# Changing a minibinder against a RelE/ParE family toxin

The target is a type II toxin-antitoxin system RelE/ParE family toxin from Bacteroidota.

Target sequence: MELKFTQYAIAHLVETVELTFSGATMKKREEVMDRVLEATRRLLEWPNAGQVETWMEGREHIYRRLVVGNFKVIYRVDGETIYITDIFDARQNPGRMKG

Starting binder: NEEEIEEELEEIARYLKRLLKLFDEMLSQEGLNIKQLKIFLRVMKKNFSKLRKLKKKKKPTEEEEEIAKKAENAIKILERIIEALEKQ

Here is the predicted structure of the unmutated complex.
């Protein structure tokens, strides 16, 4: 199993941390980023740990979601590769609640 | 105050080190996307500017100076890639 981040996911992650934590210490920003990235690494052992994203049903791929604090990590498993396709702050996307 | 500057310098250098790892990941991919690269460049420049200001007030450690040089090089690389993509 290998883990790949899309350019969009990386850009969205770093931009979100800058905006959401603009008043926080650099230590806090690093801790948040480390926690999110560590959660993604655990998918190498547990690729199906994330909950299926039901609002994305009917797409070519099955997408899953991990929750890490206030962040959601959107990914798909394709063969032996895990693609992290988005990372975003759930507080800025409140309408995406699915059981 | 001088101790506070030293701590801020250490913290910004550690954060830039994290950004440099993400920089490597972003560039390892085929089909570079100019919009995403510009977002990353903006974040890199903002944090590098903060490091440069702190370096004027307190001499960085050898490790912090190495991180600063890598960040400056990464910014230059991003600028050259974006410029090339804009000419297409």
């Amino acid at each position: 199993m290998e883990l790949k981040f899309t350019q969009y996911a990386i850009a969205h992650l770093v931009e979100t941390v800058e905006l959401t934590f603009s008043g926080a210490t650099m230590k806090k920003r690093e801790e948040v980023m480390d926690r999110v990235l560590e959660a993604t690494r655990r998918l190498l052992e547990w690729p199906n740990a994330g909950q299926v994203e039901t609002w994305m049903e009917g797409r070519e791929h099955i997408y899953r979601r991990l929750v890490v604090g206030n962040f959601k990590v959107i990914y798909r498993v394709d063969g032996e590769t895990i693609y992290i396709t988005d990372i975003f702050d759930a507080r800025q996307n409140p309408g995406r609640m699915k059981g | 105050n001088e101790e506070e500057i030293e701590e801020e310098l250490e913290e910004i250098a550690r954060y830039l080190k994290r950004l440099l790892k993400l920089f490597d990941e972003m560039l390892s991919q085929e089909g570079l996307n100019i919009k995403q690269l510009k977002i990353f460049l903006r974040v890199m420049k903002k944090n590098f500017s903060k490091l440069r200001k702190l370096k004027k007030k307190k001499k960085p450690t050898e490790e912090e100076e190495e991180i600063a040089k890598k960040a400056e090089n990464a910014i230059k690389i991003l600028e050259r890639i974006i410029e090339a993509l804009e000419k297409q």

Every structure and binding outcome here comes from prediction, not measurement.

## 1. Y15K

The model says Y15K greatly weakens the interface. In the starting design, our first reference, Tyr15 on binder helix 1 hydrogen-bonds to target Glu18 and lies against Met26, Arg29, Glu30 and Met33. The lysine mutant cannot be placed reliably on the target. Presumably a thin, charged chain is a poor substitute for a broad ring with a hydroxyl at its tip.

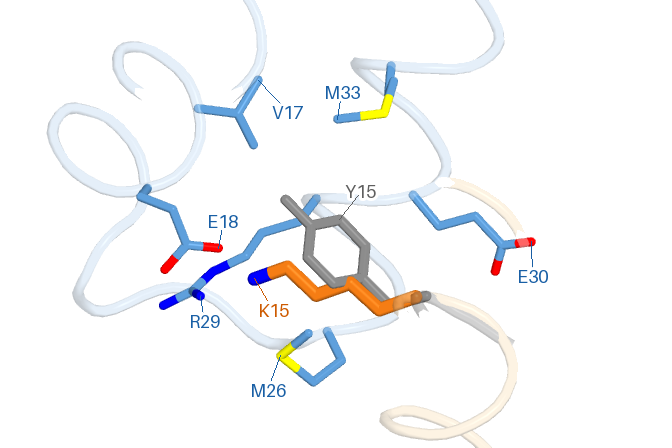
Y15K overlaid on the reference pose near target Glu18, Met26 and Met33, with the old side chain gray, the new one orange and target residues blue. Only one of the repeated predictions is pictured each time, with dashes for its possible hydrogen bonds; the description keeps to bonds found in a majority of the models.

## 2. R14H/E25F/L32Q

With R14H/E25F/L32Q, predicted association seems to hold, and the reference stays. Binder His14 loses arginine's salt bridge to target Glu30, but binder Arg18 picks one up. Phe25 still touches target Phe5, while giving up glutamate's hydrogen bond to that backbone and its contact with Ile10. Loop position 32 only grazes target Gln7 either way. Gains and losses may be cancelling.

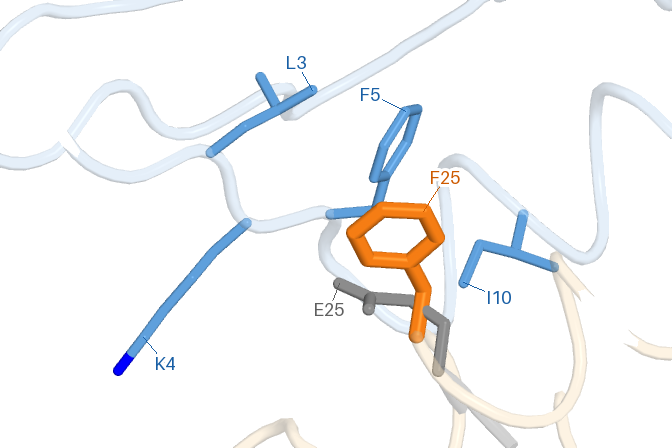
E25F beside target Lys4, Phe5 and Ile10.

## 3. Q29Y

Q29Y is predicted to be detrimental to binding, so it is dropped. Gln29, in the loop between binder helices 1 and 2, hydrogen-bonds to the backbone of target Phe5 and Gln7. Tyrosine rests against Thr6 and Gln7 but makes neither bond. This site appears to value a polar group that fits the backbone over extra surface.

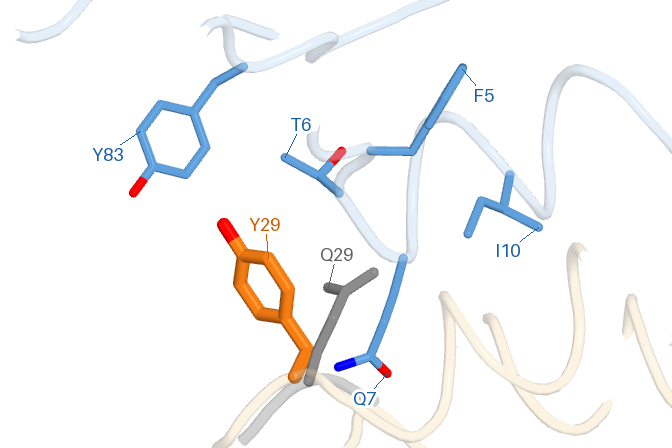
Q29Y beside target Phe5, Thr6 and Gln7.

## 4. Q29R/E30W

For Q29R/E30W, predicted binding worsens sharply. No dependable complex emerges, so there are no new contacts to read. The binder gives up the Gln29 amide that holds the target backbone, and Glu30, which only brushes target Gln7, becomes tryptophan. Two large side chains might disturb the loop, but the blame cannot be divided between them.

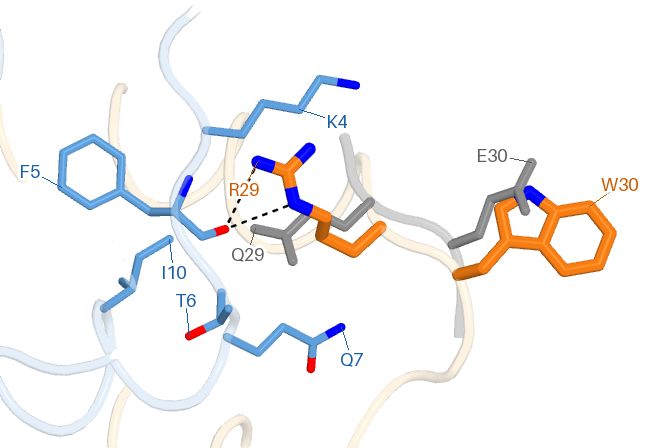
Q29R/E30W near target Phe5, Thr6 and Gln7.

## 5. E25V/R42H

The model has E25V/R42H weakening the interface, and the reference stands. Binder Val25 keeps contact with target Phe5 and Ile10, but its side chain cannot hydrogen-bond to the Phe5 backbone. On helix 2, the shorter, mostly neutral His42 loses arginine's salt bridge to target Glu15 and finds no lasting partner. Either loss could matter.

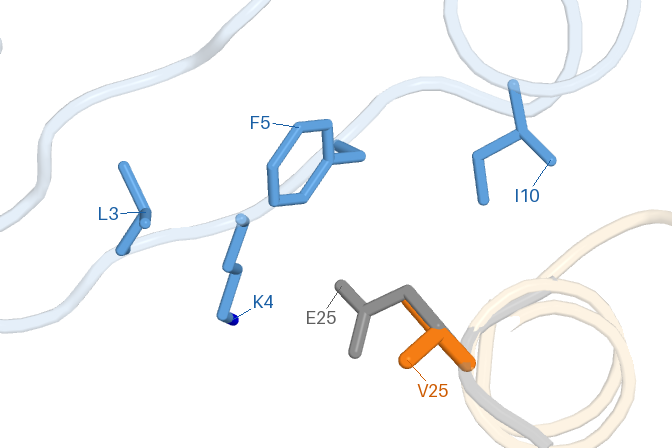
E25V beside target Phe5 and Ile10.

## 6. Q29N

With Q29N, predicted association improves, making this the new reference. Binder Asn29 keeps both hydrogen bonds to the backbone of target Phe5 and Gln7, and now nestles against Gln7 as well as Thr6. Elsewhere, binder Lys50 gains contact with target Met26. The same amide on a chain one carbon shorter probably lets the loop sit more snugly.

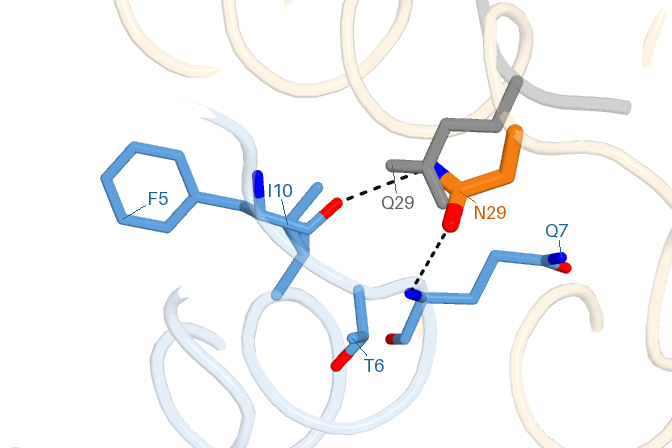
Q29N beside target Phe5, Thr6 and Gln7.

## 7. E25S/N47K

E25S/N47K is predicted to be highly detrimental, and the model finds no convincing bound arrangement. Both changes replace hydrogen-bonding residues: binder Glu25 reaches the target Phe5 backbone, and Asn47 on helix 2 meets target Glu18. Serine may be too short, and lysine may fit badly despite its complementary charge, but this mutant cannot separate the two.

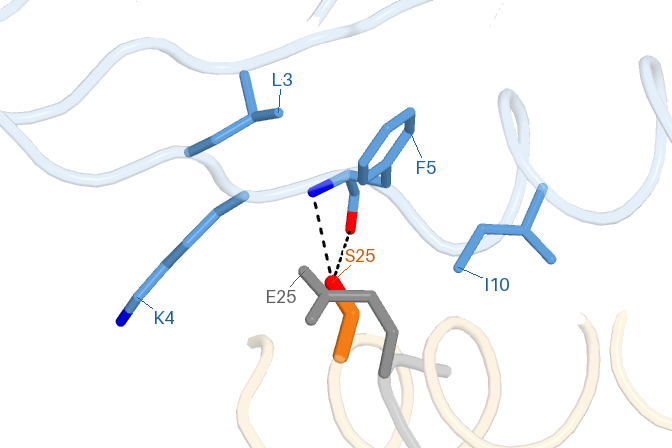
E25S near target Phe5 and Ile10.

## 8. N47Y

For N47Y, predicted binding worsens, so Asn47 stays. Binder Tyr47 keeps the hydrogen bond to target Glu18 and adds contact with Met26, which looks good locally. However, binder Tyr15 loses its own bond to Glu18, Leu19 loses target Val14, and Glu11 loses target Lys27. The larger ring seems to gain its contacts at helix 1's expense.

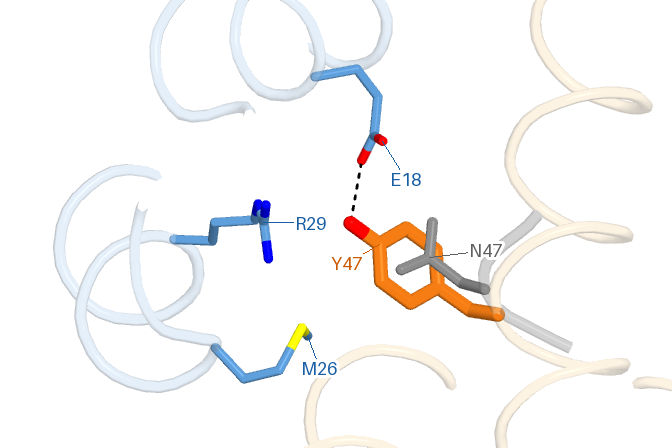
N47Y among target Glu18, Met26 and Arg29.

## 9. E25N

According to the model, E25N greatly weakens the interface. Binder Asn25 still touches target Phe5, but loses the backbone hydrogen bond and the Ile10 contact. Small gains elsewhere do not compensate. A polar side chain one carbon shorter likely cannot reach. That bond is not the whole story, though, since the Phe25 mutant held up without it, perhaps helped by its ring or its accompanying changes.

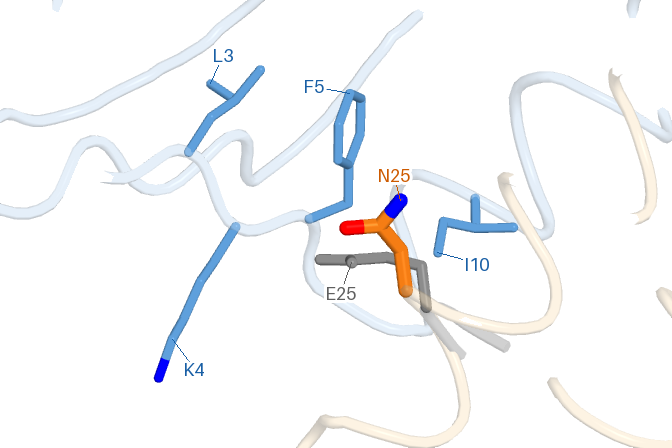
E25N beside target Lys4, Phe5 and Ile10.

## 10. R18Q/K50Y

With R18Q/K50Y, the predicted association seems to improve, and both changes enter the reference. Binder Arg18 has a salt bridge to target Asp34, but also sits near the positive Arg41. Neutral Gln18 gives up both interactions, hydrogen-bonds to the backbone of target Glu30 and stays against Met33.

Binder Tyr50 touches target Met26 more lightly than lysine does, while Tyr15 gains target Val17 and Leu22 gains Met33. Relief of charge repulsion is a plausible explanation, but neither change is tested alone.

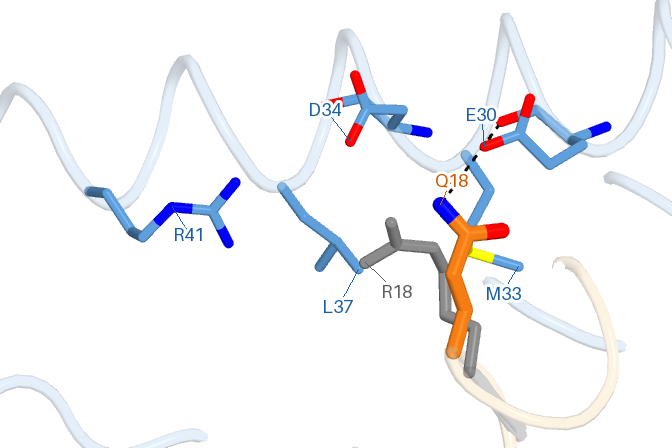
R18Q among target Glu30, Met33, Asp34 and Arg41.

## 11. R14E/Y15F/Y50I

R14E/Y15F/Y50I is predicted to be very harmful to binding, with no trustworthy complex to inspect. On the reference pose, binder Glu14 would face target Glu30 with a like charge where arginine forms a salt bridge. Phe15 lacks the hydroxyl that bonds to target Glu18, and Ile50 replaces a light contact with target Met26. The first two look the likelier culprits, though that is inference.

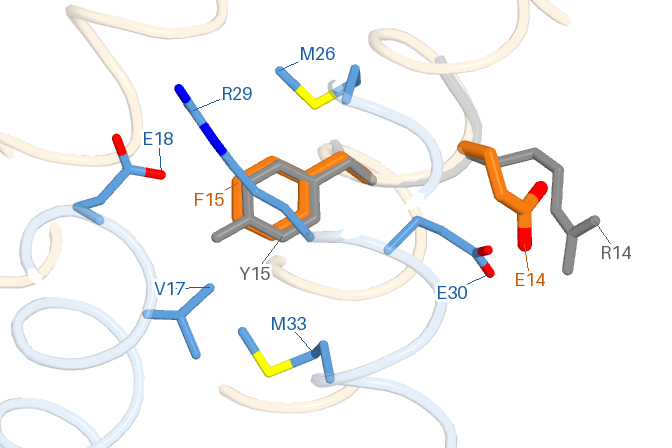
Y15F and R14E overlaid on the reference pose near target Glu18, Met26, Glu30 and Met33.

## 12. K21F/E25Q/Q36Y

For K21F/E25Q/Q36Y, predicted binding improves, and all three are carried forward. Binder Lys21 has no consistent target contact, whereas Phe21 lies against target Phe5 and Leu37, a natural hydrophobic match. Gln25 has glutamate's length and keeps the Phe5 backbone bond, though it loses Ile10. Tyr36, on helix 2, covers the same target Gln7, Tyr8 and Ala11 as glutamine.

Binder Leu22 also gains target Phe5, and Gln18 gains Leu37. A better-filled hydrophobic patch is an attractive explanation, but the credit belongs to the set.

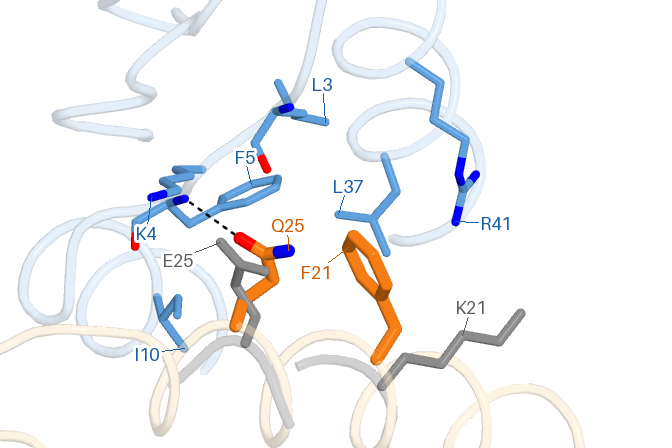
E25Q and K21F near target Phe5, Ile10 and Leu37.

## 13. N29E/Y36L

The model says N29E/Y36L leaves the interface about as strong, so the reference is unchanged. In that reference, binder Asn29 bonds to the target Phe5 backbone. Glu29 trades this for bonds to the backbone and side chain of target Gln7. Leu36 meets the same target residues as tyrosine, suggesting that an aromatic ring is optional there.

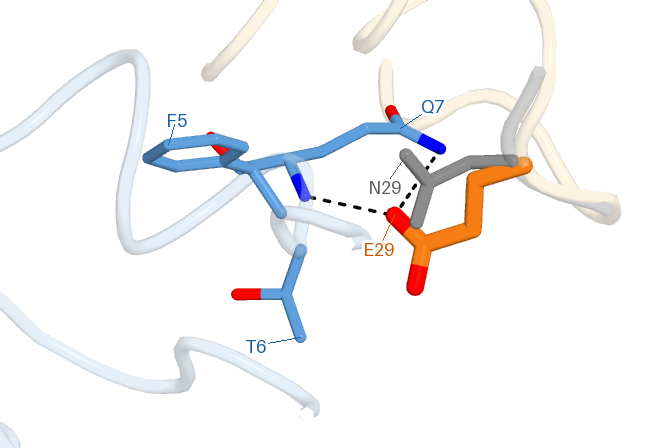
N29E beside target Phe5, Thr6 and Gln7.

## 14. F21Y/Y36F

With F21Y/Y36F, predicted association holds, and neither change is adopted. One binder ring gains a hydroxyl and the other loses one. Tyr21 still meets target Phe5 and Leu37, and Phe36 still meets Gln7, Tyr8 and Ala11. Surface coverage appears to matter more than the hydroxyl at both sites.

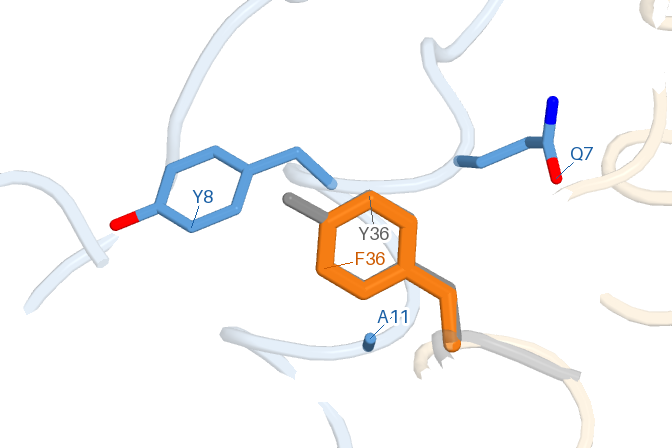
Y36F against target Gln7, Tyr8 and Ala11.

## 15. E11R/E30F/F40M

E11R/E30F/F40M is predicted to be neutral for binding and is not kept. Binder Arg11 retains contact with target Met26 and Lys27 and adds salt bridges to Glu30 and Glu31, but brings its charge close to Lys27. Binder Met40 only skims target Ile10 and Val14, where phenylalanine sits firmly. Loop position 30 remains marginal. The new salt bridges may be offset by repulsion and looser packing.

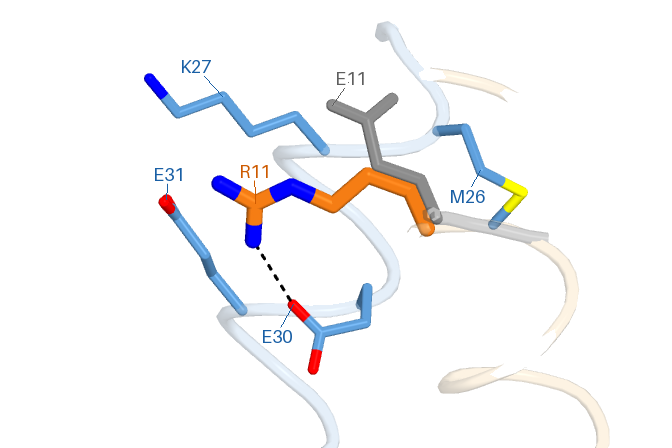
E11R among target Met26, Lys27, Glu30 and Glu31.

## 16. N29D

For N29D, predicted binding holds, and Asn29 stays. Like glutamate, binder Asp29 exchanges the target Phe5 backbone bond for bonds to the backbone and side chain of Gln7. Binder Glu30 adds a bond to Gln7 through its own backbone. A carboxylate cannot donate hydrogen bonds as an amide does, but it seems to find a comparable arrangement as an acceptor.

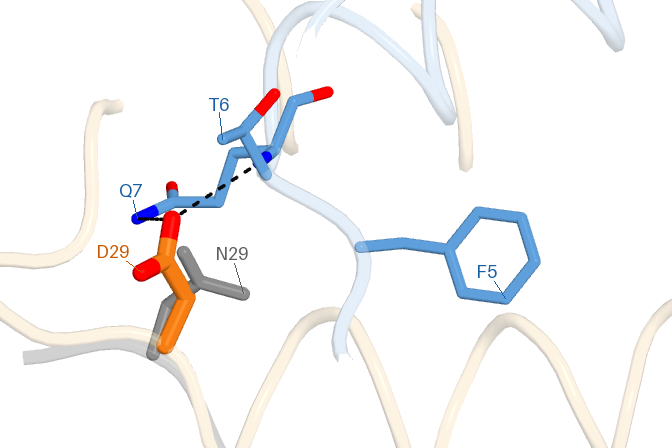
N29D beside target Phe5, Thr6 and Gln7.

## What the predictions favor

The best design is mutant 12, carrying R18Q/K21F/E25Q/Q29N/Q36Y/K50Y. It is predicted to bind far better than the starting design, with a confidently modelled interface.

Final binder: NEEEIEEELEEIARYLKQLLFLFDQMLSNEGLNIKYLKIFLRVMKKNFSYLRKLKKKKKPTEEEEEIAKKAENAIKILERIIEALEKQ

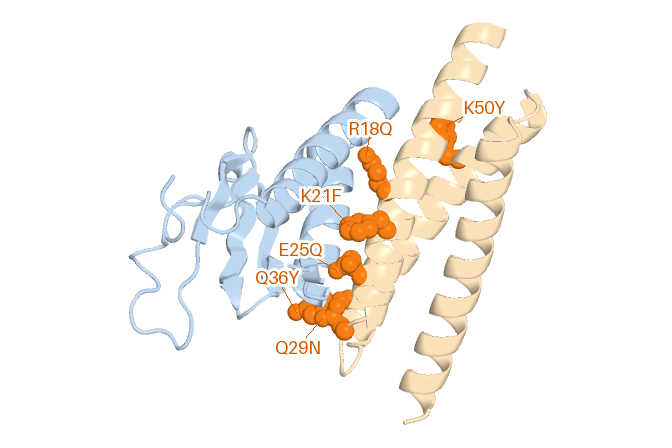
The final complex, with the target pale blue, the binder pale orange and side chains that differ from the start as orange spheres.

Along the target backbone from Phe5 to Gln7, the predictions favor polar side chains of the right reach. Binder position 25 works with glutamine or glutamate. Position 29 works with asparagine, and acidic residues are tolerated. Avoid asparagine at 25 and tyrosine at 29; mutants containing Val25, Ser25 or Arg29 also fare poorly.

Target Phe5, Ile10, Val14, Met33 and Leu37 call for hydrophobic cover, supplied by an aromatic at binder position 21 along with Leu22, Met26 and Phe40. Position 36 accepts tyrosine, phenylalanine or leucine in the combinations tried.

Around target Glu18, the predictions favor keeping binder Tyr15 and the compact Asn47. Both mutants that replace Tyr15 fare very badly, and a ring at 47 costs neighboring contacts.

Finally, the best design pairs binder Arg14, Arg42 and Lys46 with target Glu30, Glu15 and Glu18, but uses neutral Gln18 where arginine would approach target Arg41. The predictions suggest matching charges to the whole neighborhood, since an extra salt bridge beside a like charge may buy nothing.